# Substitutions in a nanobody against an MGMT family protein

The target is an MGMT family protein from the Bacteroidota/Chlorobiota group.

Target sequence: MENTGKQQGKSSPKFFREENFFDRVYELVGQIPFGMVSTYGSIAKALGAASSSRMVGYALTCAAGTDIPCHRVVNRFGALTGRLHFGNPNLMRQLLEAEGITFRPDGTVDMEKHLYDFLKAKKLPR

Starting nanobody, numbered sequentially rather than by an antibody scheme: EVQLVESGGGLVQPGGSLTLSCAASGFTFSSYDMAWYRQAPGKKRELVAAIITDGMTGYMDSVKGRFTISRDNAKNSVYLQMNSLRAEDTAVYYCARPEGPDTEALSWGQGTLVTVSS

A model of the two together, with the target as the first chain:
Amino acid sequence: MENTGKQQGKSSPKFFREENFFDRVYELVGQIPFGMVSTYGSIAKALGAASSSRMVGYALTCAAGTDIPCHRVVNRFGALTGRLHFGNPNLMRQLLEAEGITFRPDGTVDMEKHLYDFLKAKKLPR
Amino acid sequence: EVQLVESGGGLVQPGGSLTLSCAASGFTFSSYDMAWYRQAPGKKRELVAAIITDGMTGYMDSVKGRFTISRDNAKNSVYLQMNSLRAEDTAVYYCARPEGPDTEALSWGQGTLVTVSS
Repeated sequence: MENTGKQQGKSSPKFFREENFFDRVYELVGQIPFGMVSTYGSIAKALGAASSSRMVGYALTCAAGTDIPCHRVVNRFGALTGRLHFGNPNLMRQLLEAEGITFRPDGTVDMEKHLYDFLKAKKLPR
Repeated sequence: EVQLVESGGGLVQPGGSLTLSCAASGFTFSSYDMAWYRQAPGKKRELVAAIITDGMTGYMDSVKGRFTISRDNAKNSVYLQMNSLRAEDTAVYYCARPEGPDTEALSWGQGTLVTVSS
């Protein structure tokens, strides 16, 4: 019965019923548009957990090889620090290049061109 | 010095339950996210569950709905309630203080063995 993962939460907002931090990460990562990237720190901040950017990274390692676009998350400098979790270390870059993402000579993403701003999307005025 | 001491492992039947505990010392426990990892024979160590400082939790997909991580900052302890255990949950379970996706956790316990077998 109470195995539904449902704490009482009756008055709680329904938008995060199973408050699994990893699921919240995946929801935000899924919002990153094709051809853009975000960072571990920006995702953590958007979730109200700014001190937990390392835990965002761990969530994404659990989602490698799934439909979650984990390849669109890079570190604050645009480095592909998560690439080793893709099995083939070149795959992360190949996926990004297929989306039109460009790289600096040092192998980092051109963040000025491709960085997605969760804050702008999150605060779309009506 | 950081110390993490796991306990609560053992032999259980499929469908059974166990509670793992981890006692932490040597750091300001409430300021850190905590995690459980596991390593099955011949496999890489993998993250099972994490709990951030404000109490939000995250789980690997195969244990979601069956395992519950919790913390008690007053006791400097983190717990893993494991229900509906399956043979594939057999592993050594480690308490860890995570340091980031590109680094290994700075501190690990010695681990506690969970064997799920009839």

Every structure and binding outcome here is computed, not measured.

## 1. Asp33Ser and Asp102Ser

Problem: Is the Asp33Ser/Asp102Ser mutant predicted to be a stronger or weaker binder than the starting design?

Solution: Much weaker. In the starting binder, Asp33 of CDR1 hydrogen-bonds to target Ser52 and rests against Met55, while Asp102 of CDR3 touches target Thr81. The serines shorten both side chains and remove their charges, and no reliable complex emerges. Either substitution could be responsible, and neither is kept.

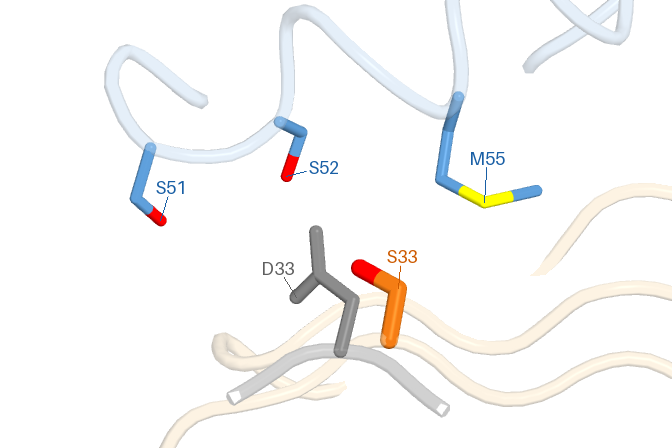
Asp33Ser, with the old side chain gray, the new one orange, and target Ser51, Ser52 and Met55 blue. In every panel, a dashed line is a polar contact in that particular model; the text goes by what most predictions agree on, which may be fewer bonds.

## 2. Asp33Thr

Problem: Is Asp33Thr expected to hold the target more firmly than the starting design does?

Solution: No, far less firmly, and the binder cannot be placed with confidence. Threonine can form hydrogen bonds, but it is neutral and branches near the backbone. Aspartate's charge or shape therefore seems to matter beside target Ser52.

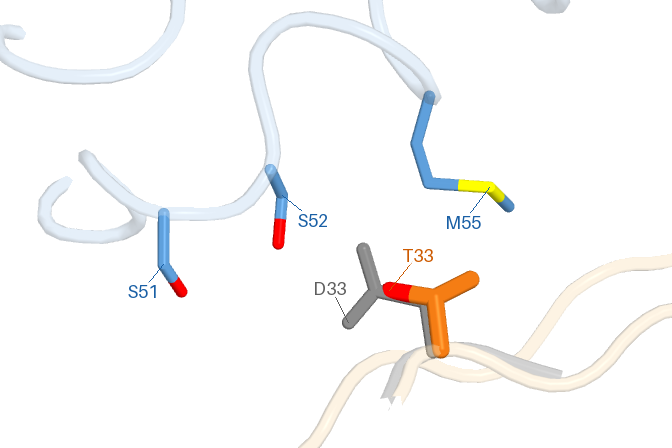
Asp33Thr overlaid on the earlier pose, with target Ser51, Ser52 and Met55.

## 3. Asp33Trp

Problem: Does Asp33Trp leave predicted binding unchanged?

Solution: No, it falls sharply, leaving no trustworthy structure. A bulky indole probably fits poorly where the binder's small carboxylate meets target Ser52 and Met55, and it cannot accept a hydrogen bond as aspartate does.

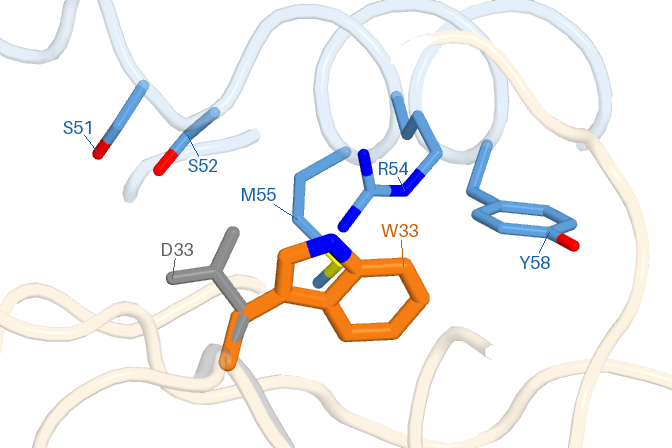
Asp33Trp overlaid on the earlier pose, with target Ser52, Arg54, Met55 and Tyr58.

## 4. Ile51Glu and Tyr59Arg

Problem: Is the Ile51Glu/Tyr59Arg mutant a stronger predicted binder than the starting design?

Solution: No, weaker. In CDR2, the backbone of Tyr59 hydrogen-bonds to target Asn20, whereas Arg59 only grazes Asn20 and Phe22. Farther away, binder Gly100 loses its backbone hydrogen bond to target Tyr58. Binder position 51 makes no steady contact before or after, though a charge there might disturb the loop. The two effects cannot be separated.

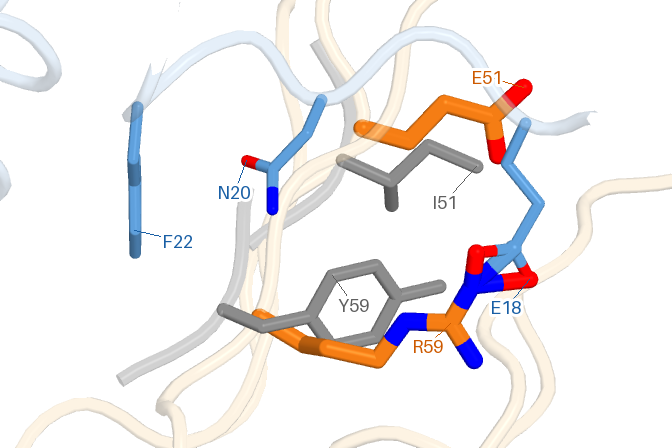
Tyr59Arg and Ile51Glu, with target Glu18, Asn20 and Phe22.

## 5. Thr57Ser and Gly58Ile

Problem: Does Thr57Ser with Gly58Ile give stronger or weaker modelled binding?

Solution: Much weaker, with no dependable pose. Binder Thr57 pairs backbone to backbone with target Phe21, and Gly58 skims target Asn20, Phe21 and Phe22. Isoleucine could push these closely spaced chains apart, although losing threonine's methyl group may also contribute.

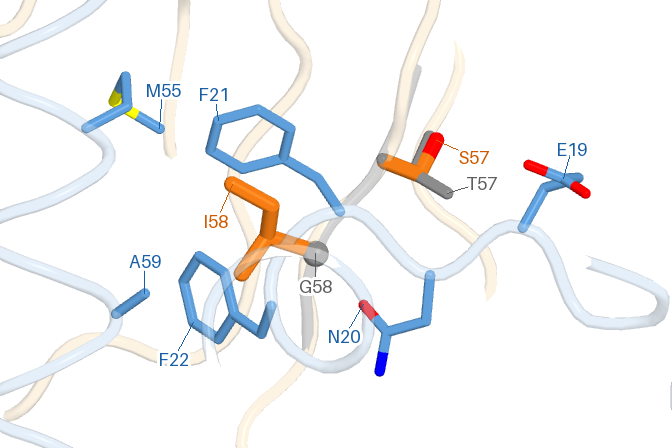
Gly58Ile and Thr57Ser overlaid on the earlier pose, with target Asn20, Phe21 and Phe22.

## 6. Gly58Trp

Problem: Would Gly58Trp tighten the predicted hold on the target?

Solution: No, it loosens it greatly, and no convincing complex forms. Glycine's light contact with target Phe21 and Phe22 might look like an opening for an aromatic ring. More likely, the binder's backbone passes too close to accommodate one.

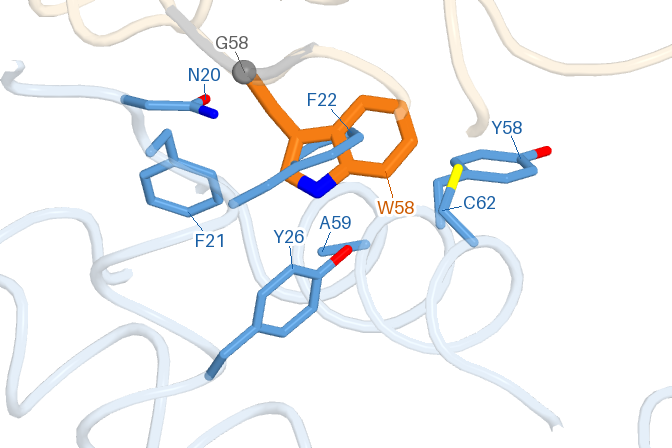
Gly58Trp overlaid on the earlier pose, with target Phe21, Phe22, Tyr26 and Tyr58.

## 7. Asp33Val

Problem: Is computed binding the same after Asp33Val?

Solution: No, it drops steeply and the pose becomes uncertain. Valine might suit the nonpolar side chain of target Met55, but it cannot replace the hydrogen bond to Ser52. Hydrophobic contact alone appears insufficient here.

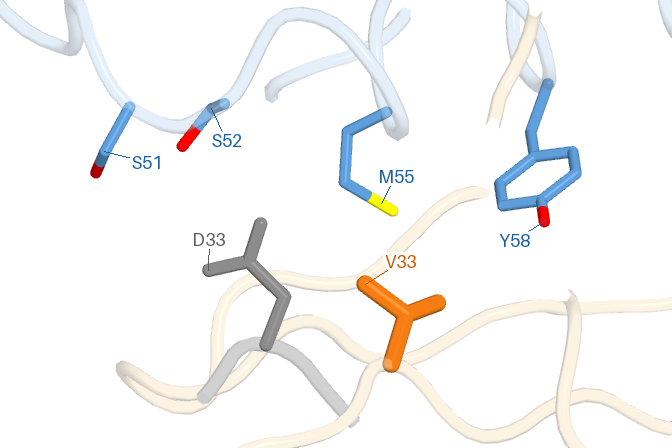
Asp33Val, with target Ser51, Ser52, Met55 and Tyr58.

## 8. Gly58Ala

Problem: Is the Gly58Ala mutant expected to bind more strongly than the starting design?

Solution: No, far more weakly. Adding just a methyl group beside target Asn20, Phe21 and Phe22 leaves no reliable pose. This suggests that binder position 58 needs either glycine's tiny size or its unusual backbone freedom.

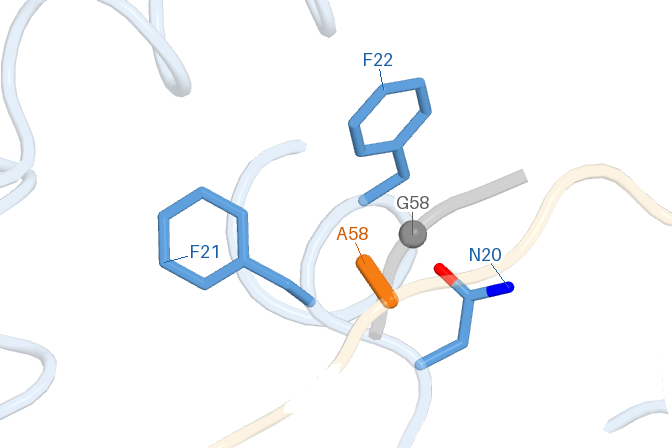
Gly58Ala, with target Asn20, Phe21 and Phe22.

## 9. Gly100Asp and Asp102His

Problem: Is the Gly100Asp/Asp102His mutant a stronger or weaker predicted binder?

Solution: Neither, it is about level with the starting design, which stays. Binder Asp100 keeps the backbone hydrogen bond to target Tyr58. His102 retains contact with target Thr81, adds hydrogen bonding to it and leans on Tyr40. Binder Met60 also reaches target Phe22 and Cys62. The contacts do not explain why these additions bring no gain.

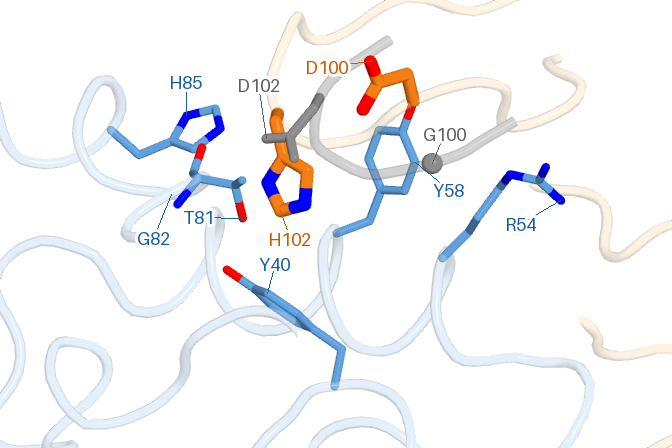
Asp102His and Gly100Asp, with target Tyr40, Tyr58, Thr81 and His85.

## 10. Asp33Tyr and Met56Glu

Problem: Do Asp33Tyr and Met56Glu leave the target more firmly bound in the prediction?

Solution: No, much less firmly, with no credible pose. Tyrosine replaces the binder's small acid with a large ring. Glutamate puts a charge where Met56 of CDR2 lies against target Phe21 and Arg24. Given the earlier single mutants, losing Asp33 could suffice, so the effect of Met56Glu is unknown.

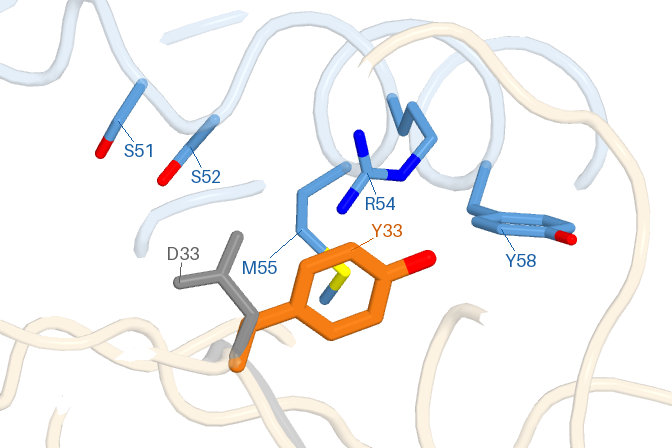
Asp33Tyr overlaid on the earlier pose, with target Ser52, Arg54, Met55 and Tyr58.

## 11. Tyr59Phe

Problem: Does Tyr59Phe leave modelled binding unchanged?

Solution: Yes, roughly. The hydrogen bond to target Asn20 uses the binder's backbone and survives removal of the hydroxyl. The pose shifts, giving binder Asp33 a salt bridge to target Arg54 but costing Gly100 its bond to target Tyr58. Such changes may offset each other, and the starting design remains the best design so far.

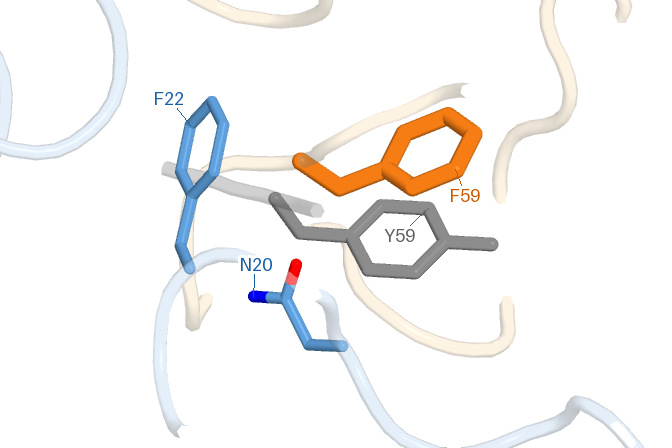
Tyr59Phe, with target Asn20 and Phe22.

## 12. Met56Leu and Ala105Asn

Problem: Is the Met56Leu/Ala105Asn mutant a stronger predicted binder than the best design so far?

Solution: Yes, much stronger, and both substitutions are carried forward. Binder Leu56 keeps the contact with target Phe21 and exchanges Arg24 for Met55, a nonpolar setting that plausibly suits a branched, less flexible side chain. Binder Asp33 trades its contact with target Met55 for a salt bridge to Arg54. In CDR3, Ala105 brushes target Leu84, while Asn105 has no lasting contact. Leucine looks the likelier cause, but it is not tested alone.

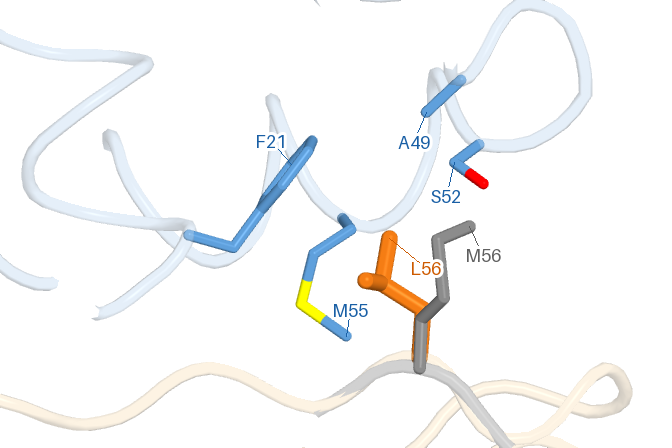
Met56Leu, with the old binder overlaid on the new pose, beside target Phe21, Ala49, Ser52 and Met55.

## 13. Asp54His and Glu104Tyr

Problem: Does adding Asp54His and Glu104Tyr make computed binding stronger or weaker?

Solution: Stronger, and both are kept. In CDR3, Glu104 scarcely reaches target Leu84, whereas Tyr104 rests on it and hydrogen-bonds to the backbone of target Thr81 and Leu84. A ring tipped with a hydroxyl seems well matched to a leucine beside exposed backbone. In CDR2, Asp54 lightly touches target Ser51 and Ser52, and His54 only Ser51. The gain belongs to the pair.

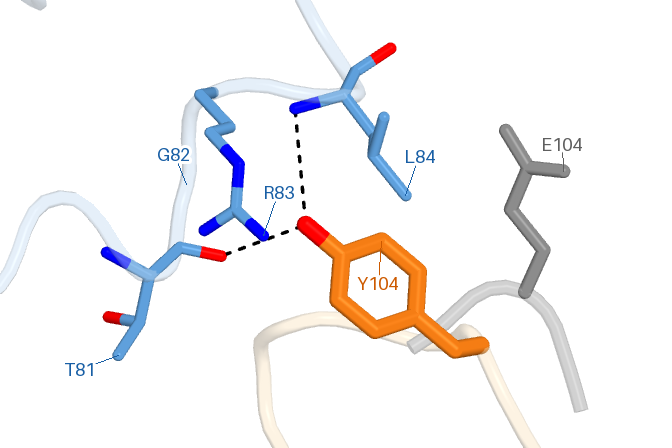
Glu104Tyr, with target Thr81, Gly82, Arg83 and Leu84.

## 14. Gly58Arg and Tyr59Val

Problem: Are Gly58Arg and Tyr59Val expected to give a firmer hold than the best design so far?

Solution: No, a far looser one, without a reliable structure. Arginine probably crowds the spot where binder Gly58 skims target Asn20, Phe22 and Met55. Valine also removes the ring of Tyr59, a residue that now nestles against target Asn20, which may add to the loss.

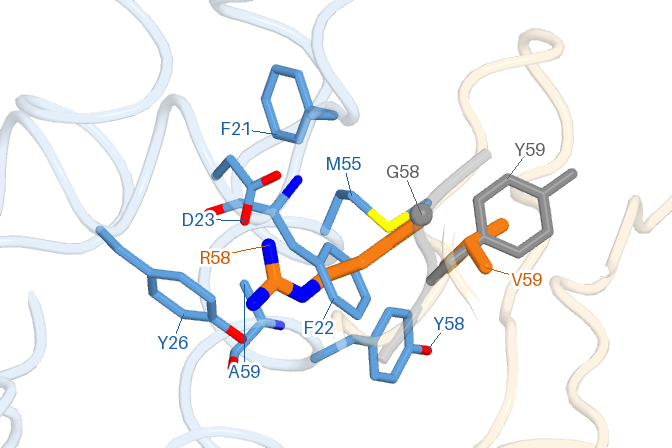
Gly58Arg and Tyr59Val overlaid on the earlier pose, with target Phe21, Phe22, Asp23 and Met55.

## 15. Leu106Ile

Problem: Does predicted binding stay the same with Leu106Ile?

Solution: No, it rises, and this mutant becomes the best design so far. Neither side chain at this CDR3 position steadily touches the target, so the effect appears indirect. New hydrogen bonds link binder Thr53 to target Arg54, binder His54 to target Ser51, and the binder's Pro101 backbone to target His85. Binder Tyr104 loses its bond to the target's Leu84 backbone. Branching nearer the main chain may adjust how the loop sits.

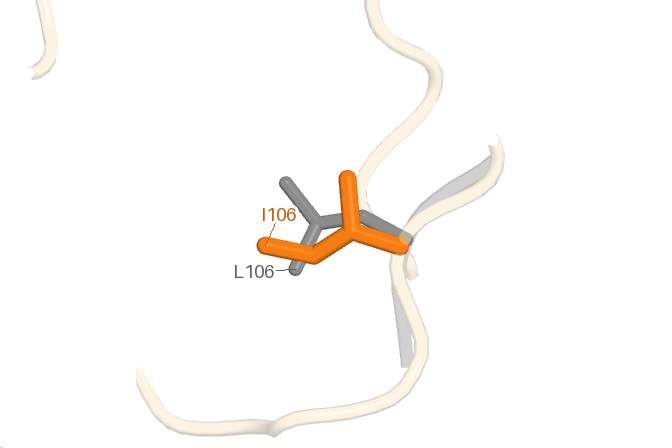
Leu106Ile, with no target residue close enough to be drawn.

## 16. Gly58Ile and Tyr59Phe

Problem: Is the Gly58Ile/Tyr59Phe mutant modelled as a stronger binder than the best design so far?

Solution: No, much weaker, and its placement is unresolved. Tyr59Phe alone is tolerated in the starting design, so suspicion falls on isoleucine, which likely obstructs the binder's close approach to target Asn20, Phe22 and Met55.

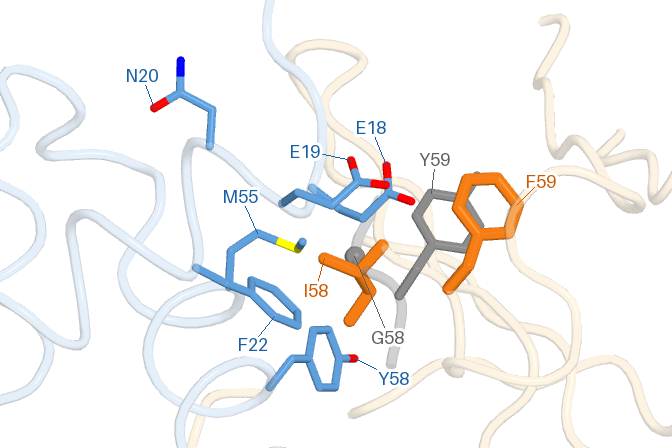
Gly58Ile and Tyr59Phe, with target Asn20, Phe22, Met55 and Tyr58.

## 17. Asp33Trp and Ala50Ile

Problem: Do Asp33Trp and Ala50Ile strengthen or weaken predicted binding?

Solution: They weaken it greatly, leaving no dependable complex. In the best design so far, Asp33 forms a salt bridge with target Arg54 and a hydrogen bond with Tyr58, while Ala50 of CDR2 tucks against target Met55 and Tyr58. Tryptophan removes the charge, and both substitutions add bulk where space is probably scarce.

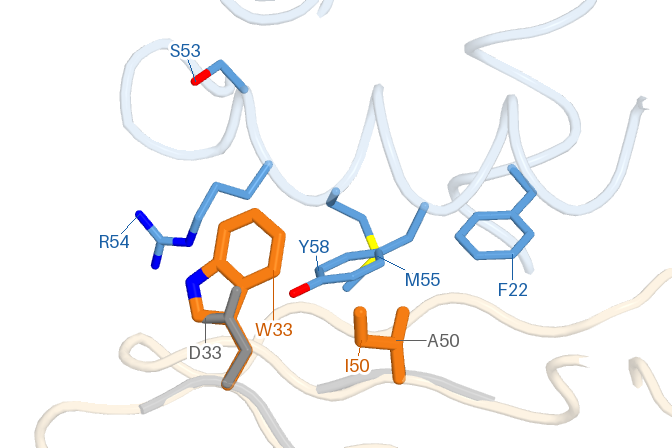
Asp33Trp and Ala50Ile overlaid on the earlier pose, with target Phe22, Arg54, Met55 and Tyr58.

## 18. Leu56Ile and Gly58Ser

Problem: Would Leu56Ile with Gly58Ser be expected to grip the target more firmly?

Solution: No, far less firmly, and no pose can be trusted. Isoleucine reshapes the binder side chain lying against target Phe21 and Met55. Serine is small, but since even alanine is poorly tolerated at binder position 58, losing glycine may be explanation enough.

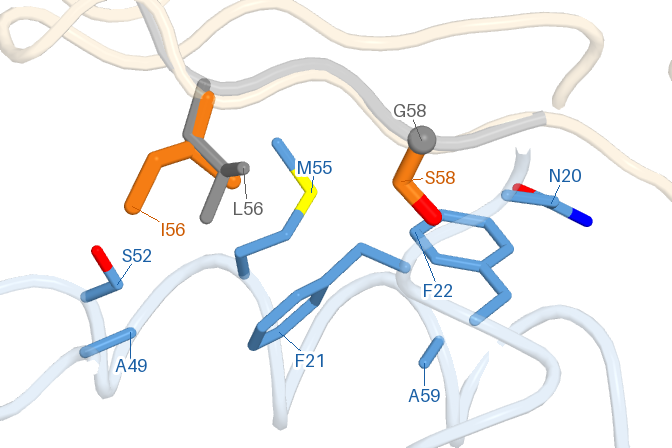
Leu56Ile and Gly58Ser overlaid on the earlier pose, with target Asn20, Phe21, Phe22 and Met55.

## What this target wants from a binder

The best design overall is mutant 15, which carries Asp54His, Met56Leu, Glu104Tyr, Ala105Asn and Leu106Ile. It is predicted to bind far better than the starting design, with a confidently modelled interface.

Final sequence: EVQLVESGGGLVQPGGSLTLSCAASGFTFSSYDMAWYRQAPGKKRELVAAIITHGLTGYMDSVKGRFTISRDNAKNSVYLQMNSLRAEDTAVYYCARPEGPDTYNISWGQGTLVTVSS

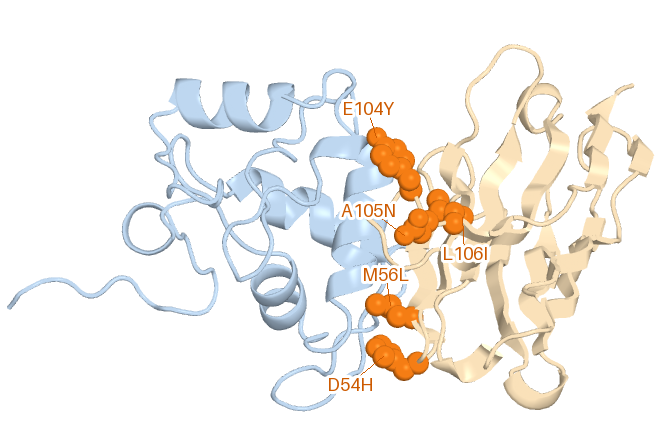
The final complex, with the target pale blue, the binder pale orange and side chains that differ from the start as orange spheres.

Against the target helix bearing Arg54, Met55 and Tyr58, the predictions favor aspartate at binder position 33, with nonpolar packing from Leu47, Ala50, Ile52, Pro98 and Pro101. Beside target Asn20 to Phe22, they favor glycine at binder position 58. The best design flanks it with a hydrophobic Leu56 and an aromatic residue at 59, whose hydroxyl appears dispensable. Framework Lys64 adds a salt bridge to target Asp23.

Toward target Thr81 to His85, the favored CDR3 offers a hydrogen-bonding side chain at 102 and tyrosine at 104, with isoleucine at 106 helping from outside the interface. Of the retained substitutions, only Leu106Ile is tested alone.

The predictions argue most strongly against replacing binder Asp33 with a neutral or bulky residue, and against adding a side chain at binder position 58.